The target was YybR, a putative helix-turn-helix transcriptional regulator from Bacteroidota, possibly represented here by just one domain. Its site was a largely helical surface mixing aromatic, polar and charged side chains, and the binder was an antibody Fv.

Target sequence: MKTEGLAAENKICPLEIAVNSISGKWKVPIVWQINEGKKRPSEFLKGIGKVDRRVLNKQLSEMIEDGILTKKSFNELPPRVEYSLTEIGEKLVEILWQLNDWGKLLIPEKE

Starting antibody: VH: EVQLVESGGGLVQPGGSLRLSCAASEFISSSKYMSWVRQAPGKGLEWVSVIAGESYIKYADSVKGRFTISRDSSKNTLYLQMNSLRAEDTAVYYCARILFQQGLAYWGQGTLVTVSS VL: DIQMTQPPSPLFASVGDRVTITCRASQSVYDDLAWYQQKPGKAPKLLIYKADTLESGVPSRFSGSGSETEFTLTISSLQPDDFATYYCQQYFNHPFTFGQGTKVEIK

In silico complex, binder last:
């Protein structure tokens, strides 16, 4: 449902795919948390602040579907799950450092 | 939590070369934002270089063209190749990790480089 | 390059004093400002980042304030362990420049 209209209008647009893959209020913050060493959803919640668990889980699932994250489930009770960056996710982090530098140029200059 | 250990410092003549190493206790993937910072004896801190990934690399003007930062993920090691060394390069060289919006969060103990005839 | 200026060193103080160290940037660095403590023969230690956020494990007597071009590190009640050199650093733009340092010495 969420990708309706994109493929139907155009051929593949890698730039549009890239922008959409990080759209969502929490995706970039989650990626930074994982890059800093956090692995579990409870840790992401502490780092990001108040976010609905359902929204968090949906955005984690979207990033797995996009190949940015991988999920590992441990055979415990209750089950423990950990997230980590894929090779594609590692490259995204490199790009995010550059994007952050570009974003600094968009901040209004003070006089 | 993260431990960084520099090595490779020593005495070298002007015009010489040295390669510094920084071993990390945790895996240094290509996405980790790493830095070299130096401190001349009795002086303040000076940023030298940063690396994140393959193409996000920056140098201080004072070392540009002479120093090369790199990493070897298979050895979990950050490097600083220093060529055409000058007396002004005499310093303790620190390896450090930059965290997003937190500056230089983790530091090694440093390695001394002395450039003298 | 963004120049970071700290007042001339040393700063003399006694145990129990409230100590303030200022840092001025030549242009706005917003809140991308860190404070480091360094003791002789040791690596610097991060105290404060984002101008006012205390690093984990740092005693609560340390605090930071300011934004844009003017920043302050405050030690509310100086302890013997706090005699050291303190550096501010901007990490807004490369090169990430440091102030020249302020050495806090016993009066």
């Amino acid at each position: 449902m969420k990708t309706e209209g994109l493929a139907a209008e155009n051929k593949i647009c890698p730039l549009e795919i890239a922008v959409n893959s990080i759209s969502g209020k929490w995706k970039v913050p989650i990626v930074w948390q994982i890059n800093e060493g956090k692995k579990r959803p409870s840790e992401f919640l502490k780092g990001i602040g108040k976010v609905d668990r359902r929204v968090l889980n949906k955005q984690l699932s979207e990033m797995i579907e996009d190949g940015i994250l991988t999920k590992k489930s441990f055979n415990e009770l209750p089950p423990r799950v950990e997230y980590s960056l894929t090779e594609i996710g590692e490259k995204l982090v490199e790009i995010l450092w550059q994007l952050n530098d570009w974003g600094k140029l968009l901040i209004p200059e003070k006089e | 939590e993260v431990q960084l250990v520099e090595s490779g410092g020593g005495l070298v003549q002007p015009g010489g070369s040295l390669r510094l190493s920084c071993a990390a206790s945790e895996f240094i993937s290509s996405s980790k934002y790493m830095s070299w910072v130096r401190q001349a004896p009795g002086k303040g801190l000076e940023w030298v270089s940063v690396i994140a990934g393959e193409s996000y690399i920056k140098y201080a003007d004072s070392v540009k063209g002479r120093f090369t930062i790199s990493r070897d993920s298979s050895k979990n090691t950050l490097y600083l190749q220093m060529n055409s060394l000058r007396a002004e390069d005499t310093a303790v060289y620190y390896c450090a990790r930059i965290l997003f919006q937190q500056g230089l969060a983790y530091w090694g103990q440093g390695t001394l480089v002395t450039v003298s005839s | 390059d963004i120049q970071m200026t700290q007042p001339p060193s040393p700063l003399f103080a006694s145990v129990g004093d409230r100590v303030t160290i200022t840092c001025r940037a030549s242009q706005s660095v917003y809140d991308d400002l860190a404070w480091y403590q360094q003791k002789p023969g040791k690596a610097p230690k991060l105290l404060i980042y984002k101008a006012d956020t205390l690093e984990s494990g740092v005693p609560s007597r340390f605090s930071g304030s300011g934004s844009e071009t003017e920043f302050t590190l405050t030690i509310s009640s100086l302890q013997p362990d706090d005699f050291a050199t303190y550096y501010c650093q901007q990490y807004f733009n490369h090169p990430f420049t440091f102030g020249q340092g302020t050495k806090v010495e016993i009066k």

Every structure we will look at was modelled, and each gain, loss or tie is a computed estimate rather than a measurement. H: and L: mark the antibody's heavy and light chains, numbered sequentially, and residues without a prefix belong to the target.

At the start, CDR-H1 lay against Asn35, Glu90 and Val93, and CDR-H2 against Glu94, Gln98 and Asp101. CDR-H3 reached Trp32 and Glu36, and all three loops touched Trp97. The light chain met Lys104 and Ile107. A script chose the mutations, always applying them to the best design so far.

## Mutant 1

We begin with H:p.Ser31Thr, H:p.Tyr56Phe and H:p.Phe100Leu, which together gave a large predicted loss. Originally, H:Ser31 hydrogen-bonded to Asn35 and Glu90, H:Tyr56 hydrogen-bonded to Asp101, and H:Phe100 rested against Trp32 and Trp97. The mutations added a methyl group, removed a hydroxyl and removed an aromatic ring, respectively. The complex could not be modelled reliably, leaving the cause open.

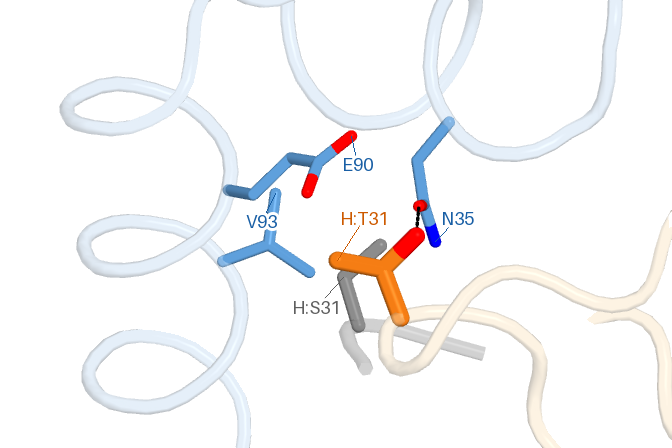
H:p.Ser31Thr near Asn35, Glu90 and Val93, with the old side chain gray, the new one orange and target residues blue. The close-ups each come from a single predicted structure, whose polar contacts are dashed; the description keeps to bonds found in a majority of the models.

## Mutant 2

Combining H:p.Ser30Phe, H:p.Ser31Thr and L:p.Phe92Ile was predicted to impair binding severely. H:Ser30 had grazed Glu90, while L:Phe92, in CDR-L3, had lain against Lys104 and Ile107. Again, no trustworthy arrangement emerged. The shared threonine was a suspect, but it was never tested alone.

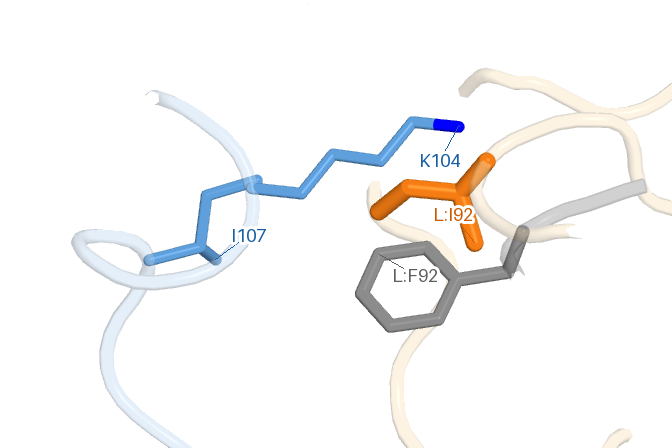
L:p.Phe92Ile beside Lys104 and Ile107.

## Mutant 3

With H:p.Lys32Gln, H:p.Ser55Thr and L:p.Phe92Trp, predicted affinity was higher. Like the lysine, H:Gln32 hydrogen-bonded to Asn35, but it used that residue's backbone and also nestled against it. H:Thr55 traded a bond to Gln98 for bonds to Glu94, whose carboxylate suits a hydroxyl donor. L:Trp92 preserved the old contacts, and H:Lys58 gained a salt bridge to Asp101. Any of these might have helped, and all three mutations were carried forward.

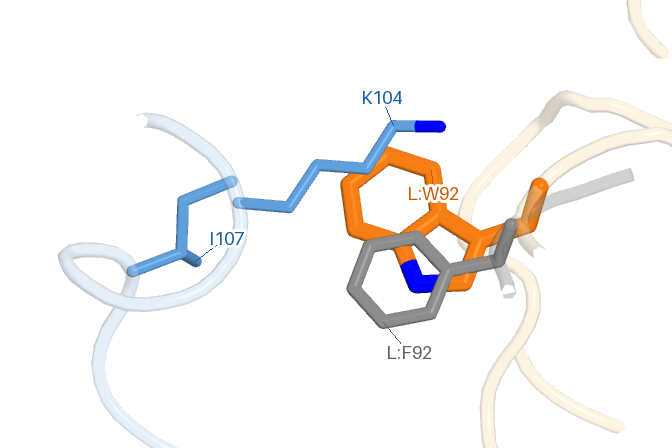
L:p.Phe92Trp with Lys104 and Ile107.

## Mutant 4

Next came H:p.Ala52Val, H:p.Ile98Val and L:p.Phe96Trp, a set that outperformed the best design so far in silico. In CDR-H2, alanine had by now only brushed Glu94 and Trp97, whereas valine packed against both, plausibly filling spare room. The other two positions made no lasting target contact before or after, though indirect effects were possible. All three were kept.

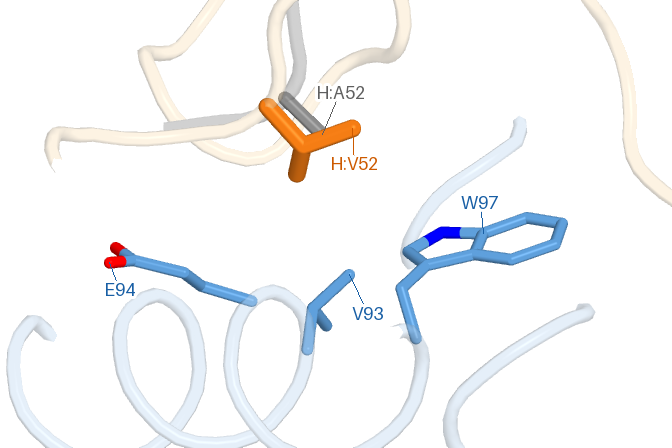
H:p.Ala52Val among Val93, Glu94 and Trp97.

## Mutant 5

The pair H:p.Ile28Leu and H:p.Phe100Tyr brought a predicted gain and was retained. H:Leu28, like the isoleucine, had no persistent target contact. H:Tyr100, in CDR-H3, kept the ring's packing against Trp32 and Trp97 and the backbone hydrogen bond to Glu36. These unchanged contacts did not explain the gain.

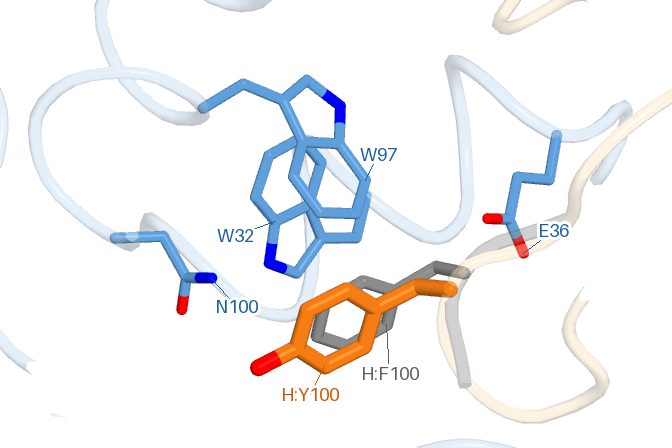
H:p.Phe100Tyr with Trp32, Glu36, Trp97 and Asn100.

## Mutant 6

A mutant carrying H:p.Ser31Arg and L:p.Tyr91Val was predicted to bind far more weakly. Arginine still lay against Glu90 and Val93 but lost serine's hydrogen bonds to Asn35, perhaps because it was too long to reproduce their geometry. L:Val91 gave up a faint contact with Lys104, and H:Tyr100 exchanged its Glu36 bond for one to Asn100. Either mutation could have contributed.

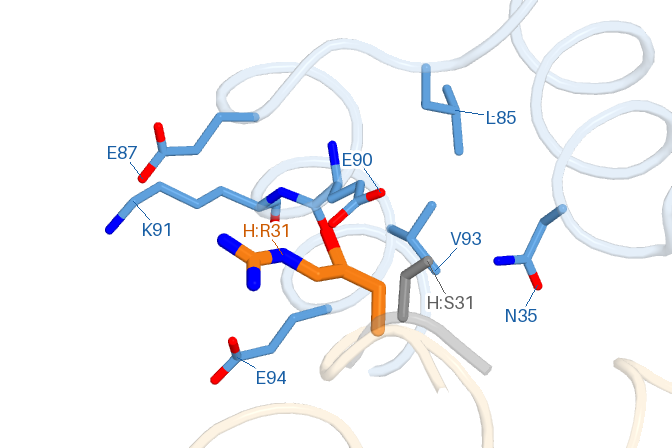
H:p.Ser31Arg with Asn35, Leu85, Glu87, Glu90, Lys91, Val93 and Glu94.

## Mutant 7

For H:p.Thr55Tyr, H:p.Leu99Gly and L:p.Asn93Thr, predicted affinity was lower. H:Tyr55 leaned on Glu94 and bonded to it through the backbone, but threonine's side-chain bond was gone. In CDR-H3, glycine surrendered most of leucine's contact with Glu36 and may have loosened the loop. L:Thr93 lost only a slight touch on Lys104, making the heavy-chain changes the likelier causes.

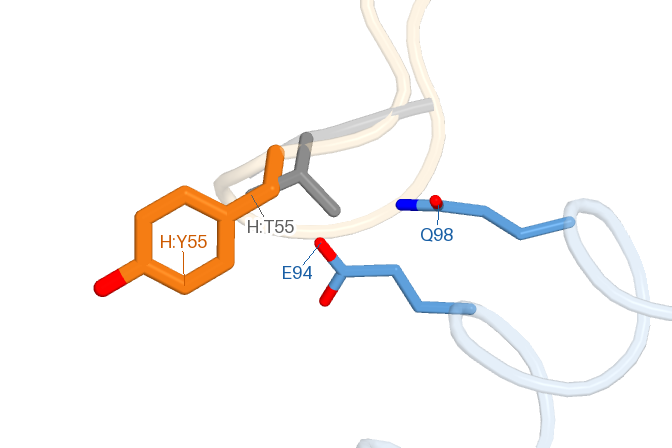
H:p.Thr55Tyr near Glu94 and Gln98.

## Mutant 8

On its own, H:p.Ser31Asp produced a predicted loss. Aspartate preserved the hydrogen bonds to Asn35 and even extended the packing to Leu85, but it put a negative charge beside Glu90. Repulsion probably outweighed the added contact, although H:Tyr100 also lost its backbone bond to Glu36.

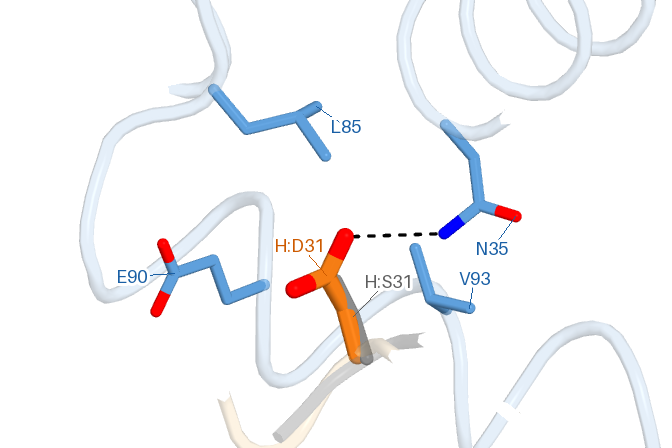
H:p.Ser31Asp amid Asn35, Leu85, Glu90 and Val93.

## Mutant 9

Together, H:p.Thr55Ser and L:p.Tyr30Ile left predicted affinity essentially unchanged and were not adopted. Serine, another small hydroxyl residue, maintained the hydrogen bond to Glu94. In CDR-L1, isoleucine abandoned tyrosine's packing against Ile107 and Lys110, suggesting that this contact contributed little.

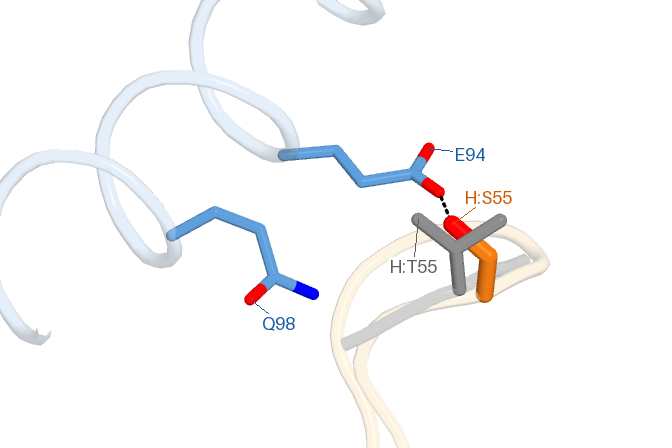
H:p.Thr55Ser next to Glu94 and Gln98.

## Mutant 10

The combination of H:p.Tyr56Lys and H:p.Leu99Asn underperformed in silico. Tyrosine had spanned Trp97, Gln98 and Asp101, while lysine offered only a salt bridge to Asp101. Neighbouring CDR-H2 residues also lost their hold on Glu94. Since H:Asn99 still packed against Glu36, the missing ring was the more likely explanation: a charge pair apparently could not replace its broad contact.

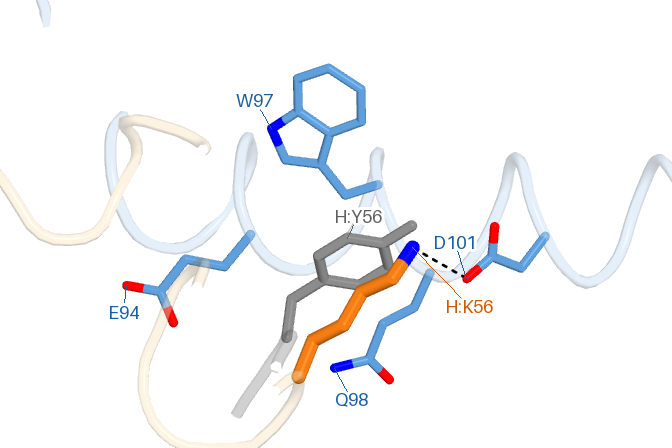
H:p.Tyr56Lys with Glu94, Trp97, Gln98 and Asp101.

## Mutant 11

Pairing H:p.Tyr56Phe with H:p.Arg97Ser was predicted to impair binding. Phenylalanine stayed against Trp97 and Gln98 but, lacking a hydroxyl, lost Asp101. At the base of CDR-H3, serine relinquished arginine's light contacts with Asn35, Glu36 and Gly37. The hydroxyl may have mattered, but so may the positive charge near an acidic residue.

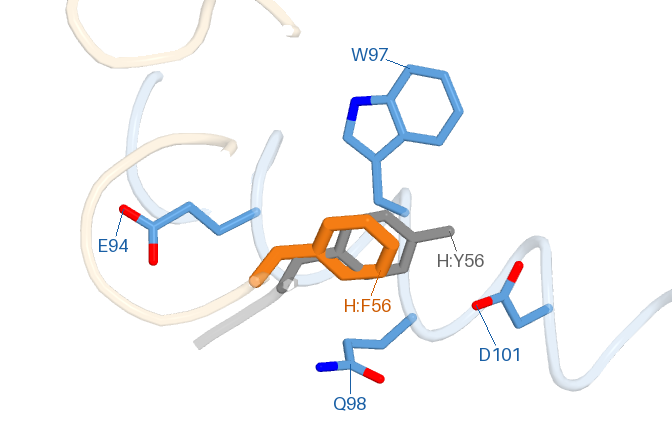
H:p.Tyr56Phe alongside Glu94, Trp97, Gln98 and Asp101.

## Mutant 12

With H:p.Leu99Gly, H:p.Tyr100Phe and L:p.Trp92Phe, the antibody was predicted to bind more weakly. Both phenylalanines retained the contacts of the rings they replaced, whereas H:Gly99 again scarcely reached Glu36. That hinted at a need for a side chain there, though the two reversions also undid parts of earlier predicted gains.

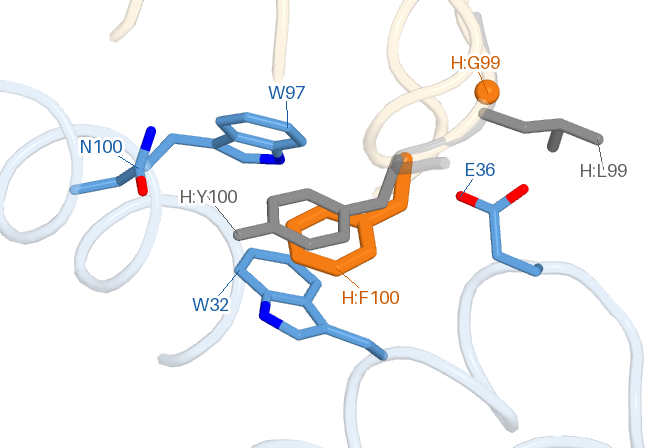
H:p.Tyr100Phe and H:p.Leu99Gly with Trp32, Glu36, Trp97 and Asn100.

## Mutant 13

The single mutation H:p.Tyr33Ala was predicted to improve binding and was carried forward. This CDR-H1 position still touched Trp97 with only a methyl group. Meanwhile, H:Gln32 regained its bond to the Asn35 backbone, and H:Tyr100 packed against and hydrogen-bonded to Asn100. Removing a bulky ring may have let the loops settle around Trp97. The Asn100 bond had also appeared in discarded mutants, so it was probably not the whole explanation.

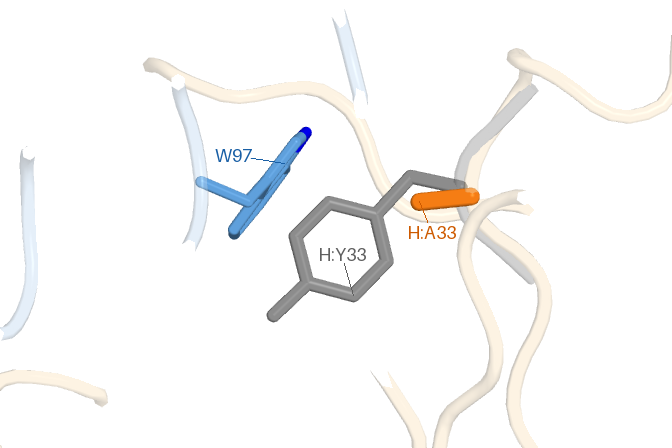
H:p.Tyr33Ala against Trp97.

## Mutant 14

Tested alone, H:p.Ser31Arg gave lower predicted affinity. Arginine formed a salt bridge with Glu94, but it came close to the positive Lys91 and lost serine's contacts with Asn35 and Val93. Nearby bonds to Asn35 and Glu36 disappeared too. With both charges having fared poorly, this position seemed to suit a small, neutral hydrogen-bonding residue.

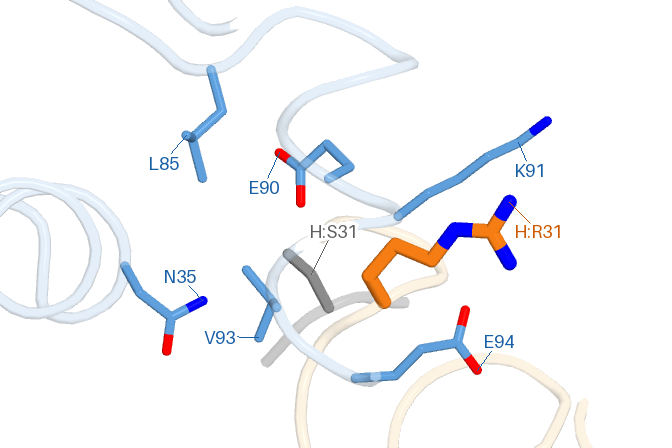
H:p.Ser31Arg with Asn35, Leu85, Glu90, Lys91, Val93 and Glu94.

## Mutant 15

Three reversions, H:p.Val52Ala, H:p.Tyr100Phe and L:p.Trp92Phe, added up to a predicted loss. H:Ala52 kept Trp97 but no longer packed against Glu94, and H:Phe100 had no hydroxyl to offer Asn100. L:Phe92 matched tryptophan's contacts. The two lost interactions were plausible causes, though their shares could not be separated.

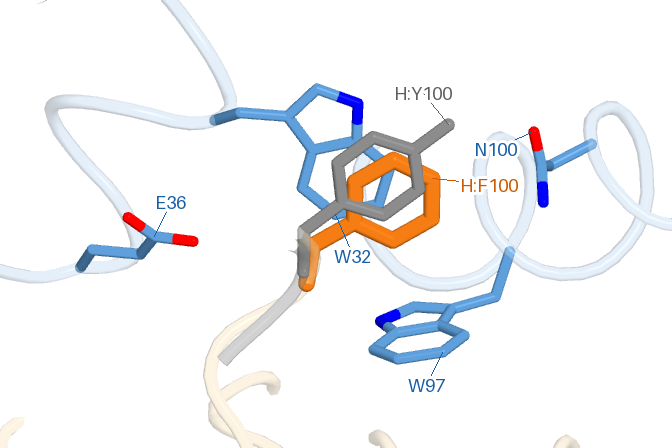
H:p.Tyr100Phe near Trp32, Glu36, Trp97 and Asn100.

## Mutant 16

In the light chain, L:p.Ser28Val, L:p.Tyr30Arg and L:p.His94Phe jointly underperformed in silico. Arginine replaced tyrosine's packing against Ile107 and Lys110 with a positive charge near that lysine. The other two positions had only marginal contacts, with Lys110 and Asp101 respectively. Because removing the ring had been tolerated earlier, repulsion was the more persuasive explanation.

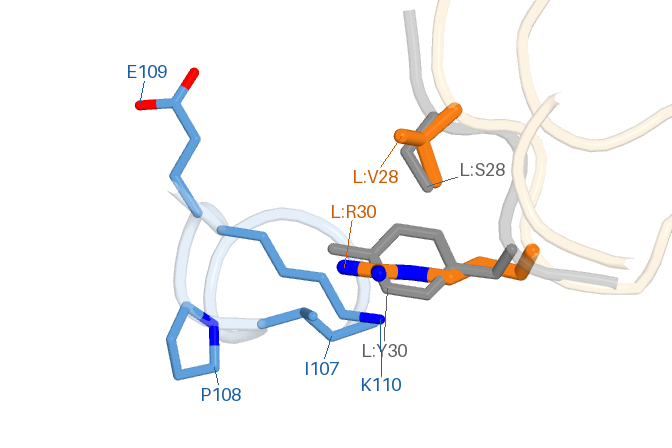
L:p.Tyr30Arg and L:p.Ser28Val beside Ile107, Pro108, Glu109 and Lys110.

## Mutant 17

The set L:p.Ser28Asn, L:p.Tyr30Pro and L:p.Asn93Leu made no appreciable difference to predicted binding and was set aside. Proline lost the packing against Ile107 and Lys110, while L:Asn28 and L:Leu93 only skimmed the target, like their predecessors. Once more, an uncharged replacement for L:Tyr30 appeared acceptable.

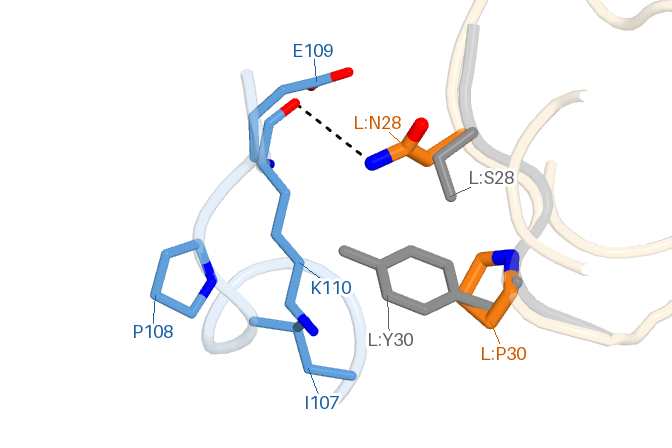
L:p.Tyr30Pro and L:p.Ser28Asn near Ile107, Pro108, Glu109 and Lys110.

## Mutant 18

H:p.Ser29Asn, H:p.Gln32Asn and L:p.Trp92Gly performed about level with the best design so far in silico and were not kept. H:Asn29 turned a glancing contact with Glu90 into a hydrogen bond, and H:Asn32 added a bond to Asn35. L:Gly92 held its backbone bond to Lys104 but lost the ring's packing, and the H:Lys58 salt bridge vanished. Gains and losses may have cancelled.

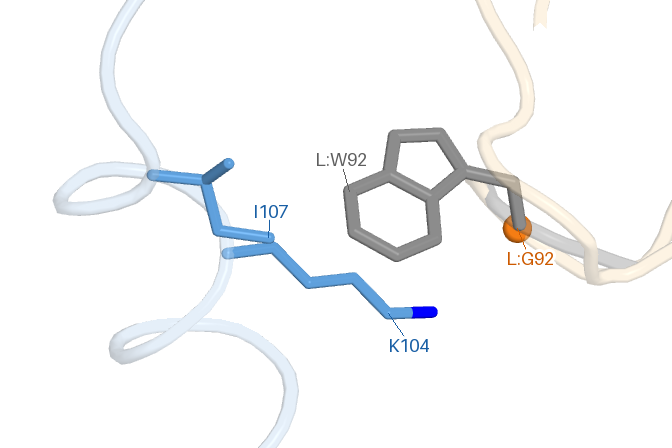
L:p.Trp92Gly with Lys104 and Ile107.

## What the predictions favor

The overall best was mutant 13, which also carried the mutations of mutants 3, 4 and 5. It had a confidently modelled interface and was predicted to bind far more tightly than the starting antibody.

Final antibody: VH: EVQLVESGGGLVQPGGSLRLSCAASEFLSSSQAMSWVRQAPGKGLEWVSVIVGETYIKYADSVKGRFTISRDSSKNTLYLQMNSLRAEDTAVYYCARVLYQQGLAYWGQGTLVTVSS VL: DIQMTQPPSPLFASVGDRVTITCRASQSVYDDLAWYQQKPGKAPKLLIYKADTLESGVPSRFSGSGSETEFTLTISSLQPDDFATYYCQQYWNHPWTFGQGTKVEIK

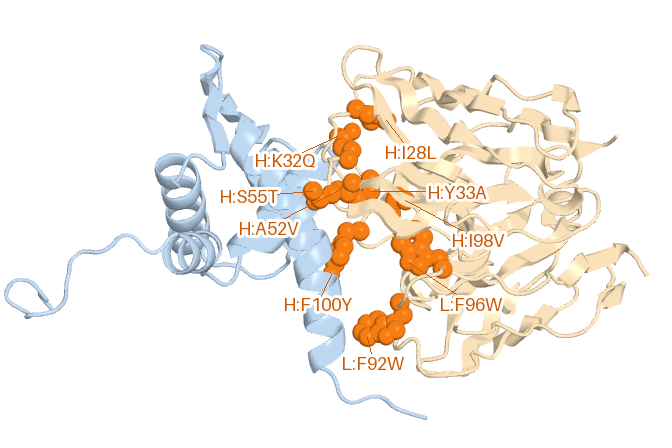
The whole final complex, with the target pale blue, the binder pale orange and side chains that differ from the start as orange spheres.

So what did this target want? Around Trp97, the predictions favored a close fit: a small alanine at H:33, valine at H:52, and tyrosines at H:56 and H:100. Those rings packed against the target's tryptophans while their hydroxyls reached Asp101 and Asn100. Beside Asn35 and Glu90, they favored serine at H:31, with a neutral amide at H:32. Glu94 was suited by a small hydroxyl residue at H:55, and Glu36 by a side chain such as leucine at H:99.

The light chain looked more forgiving. L:92 held Lys104 through its backbone, with tryptophan adding packing, and L:30 tolerated the uncharged replacements tried.

The firmest warning, resting on single mutations, was against aspartate or arginine at H:31 and a bulky tyrosine at H:33. Combined mutants argued more tentatively against threonine at H:31, glycine at H:99, giving up the tyrosine at H:56, and placing a positive charge beside Lys110.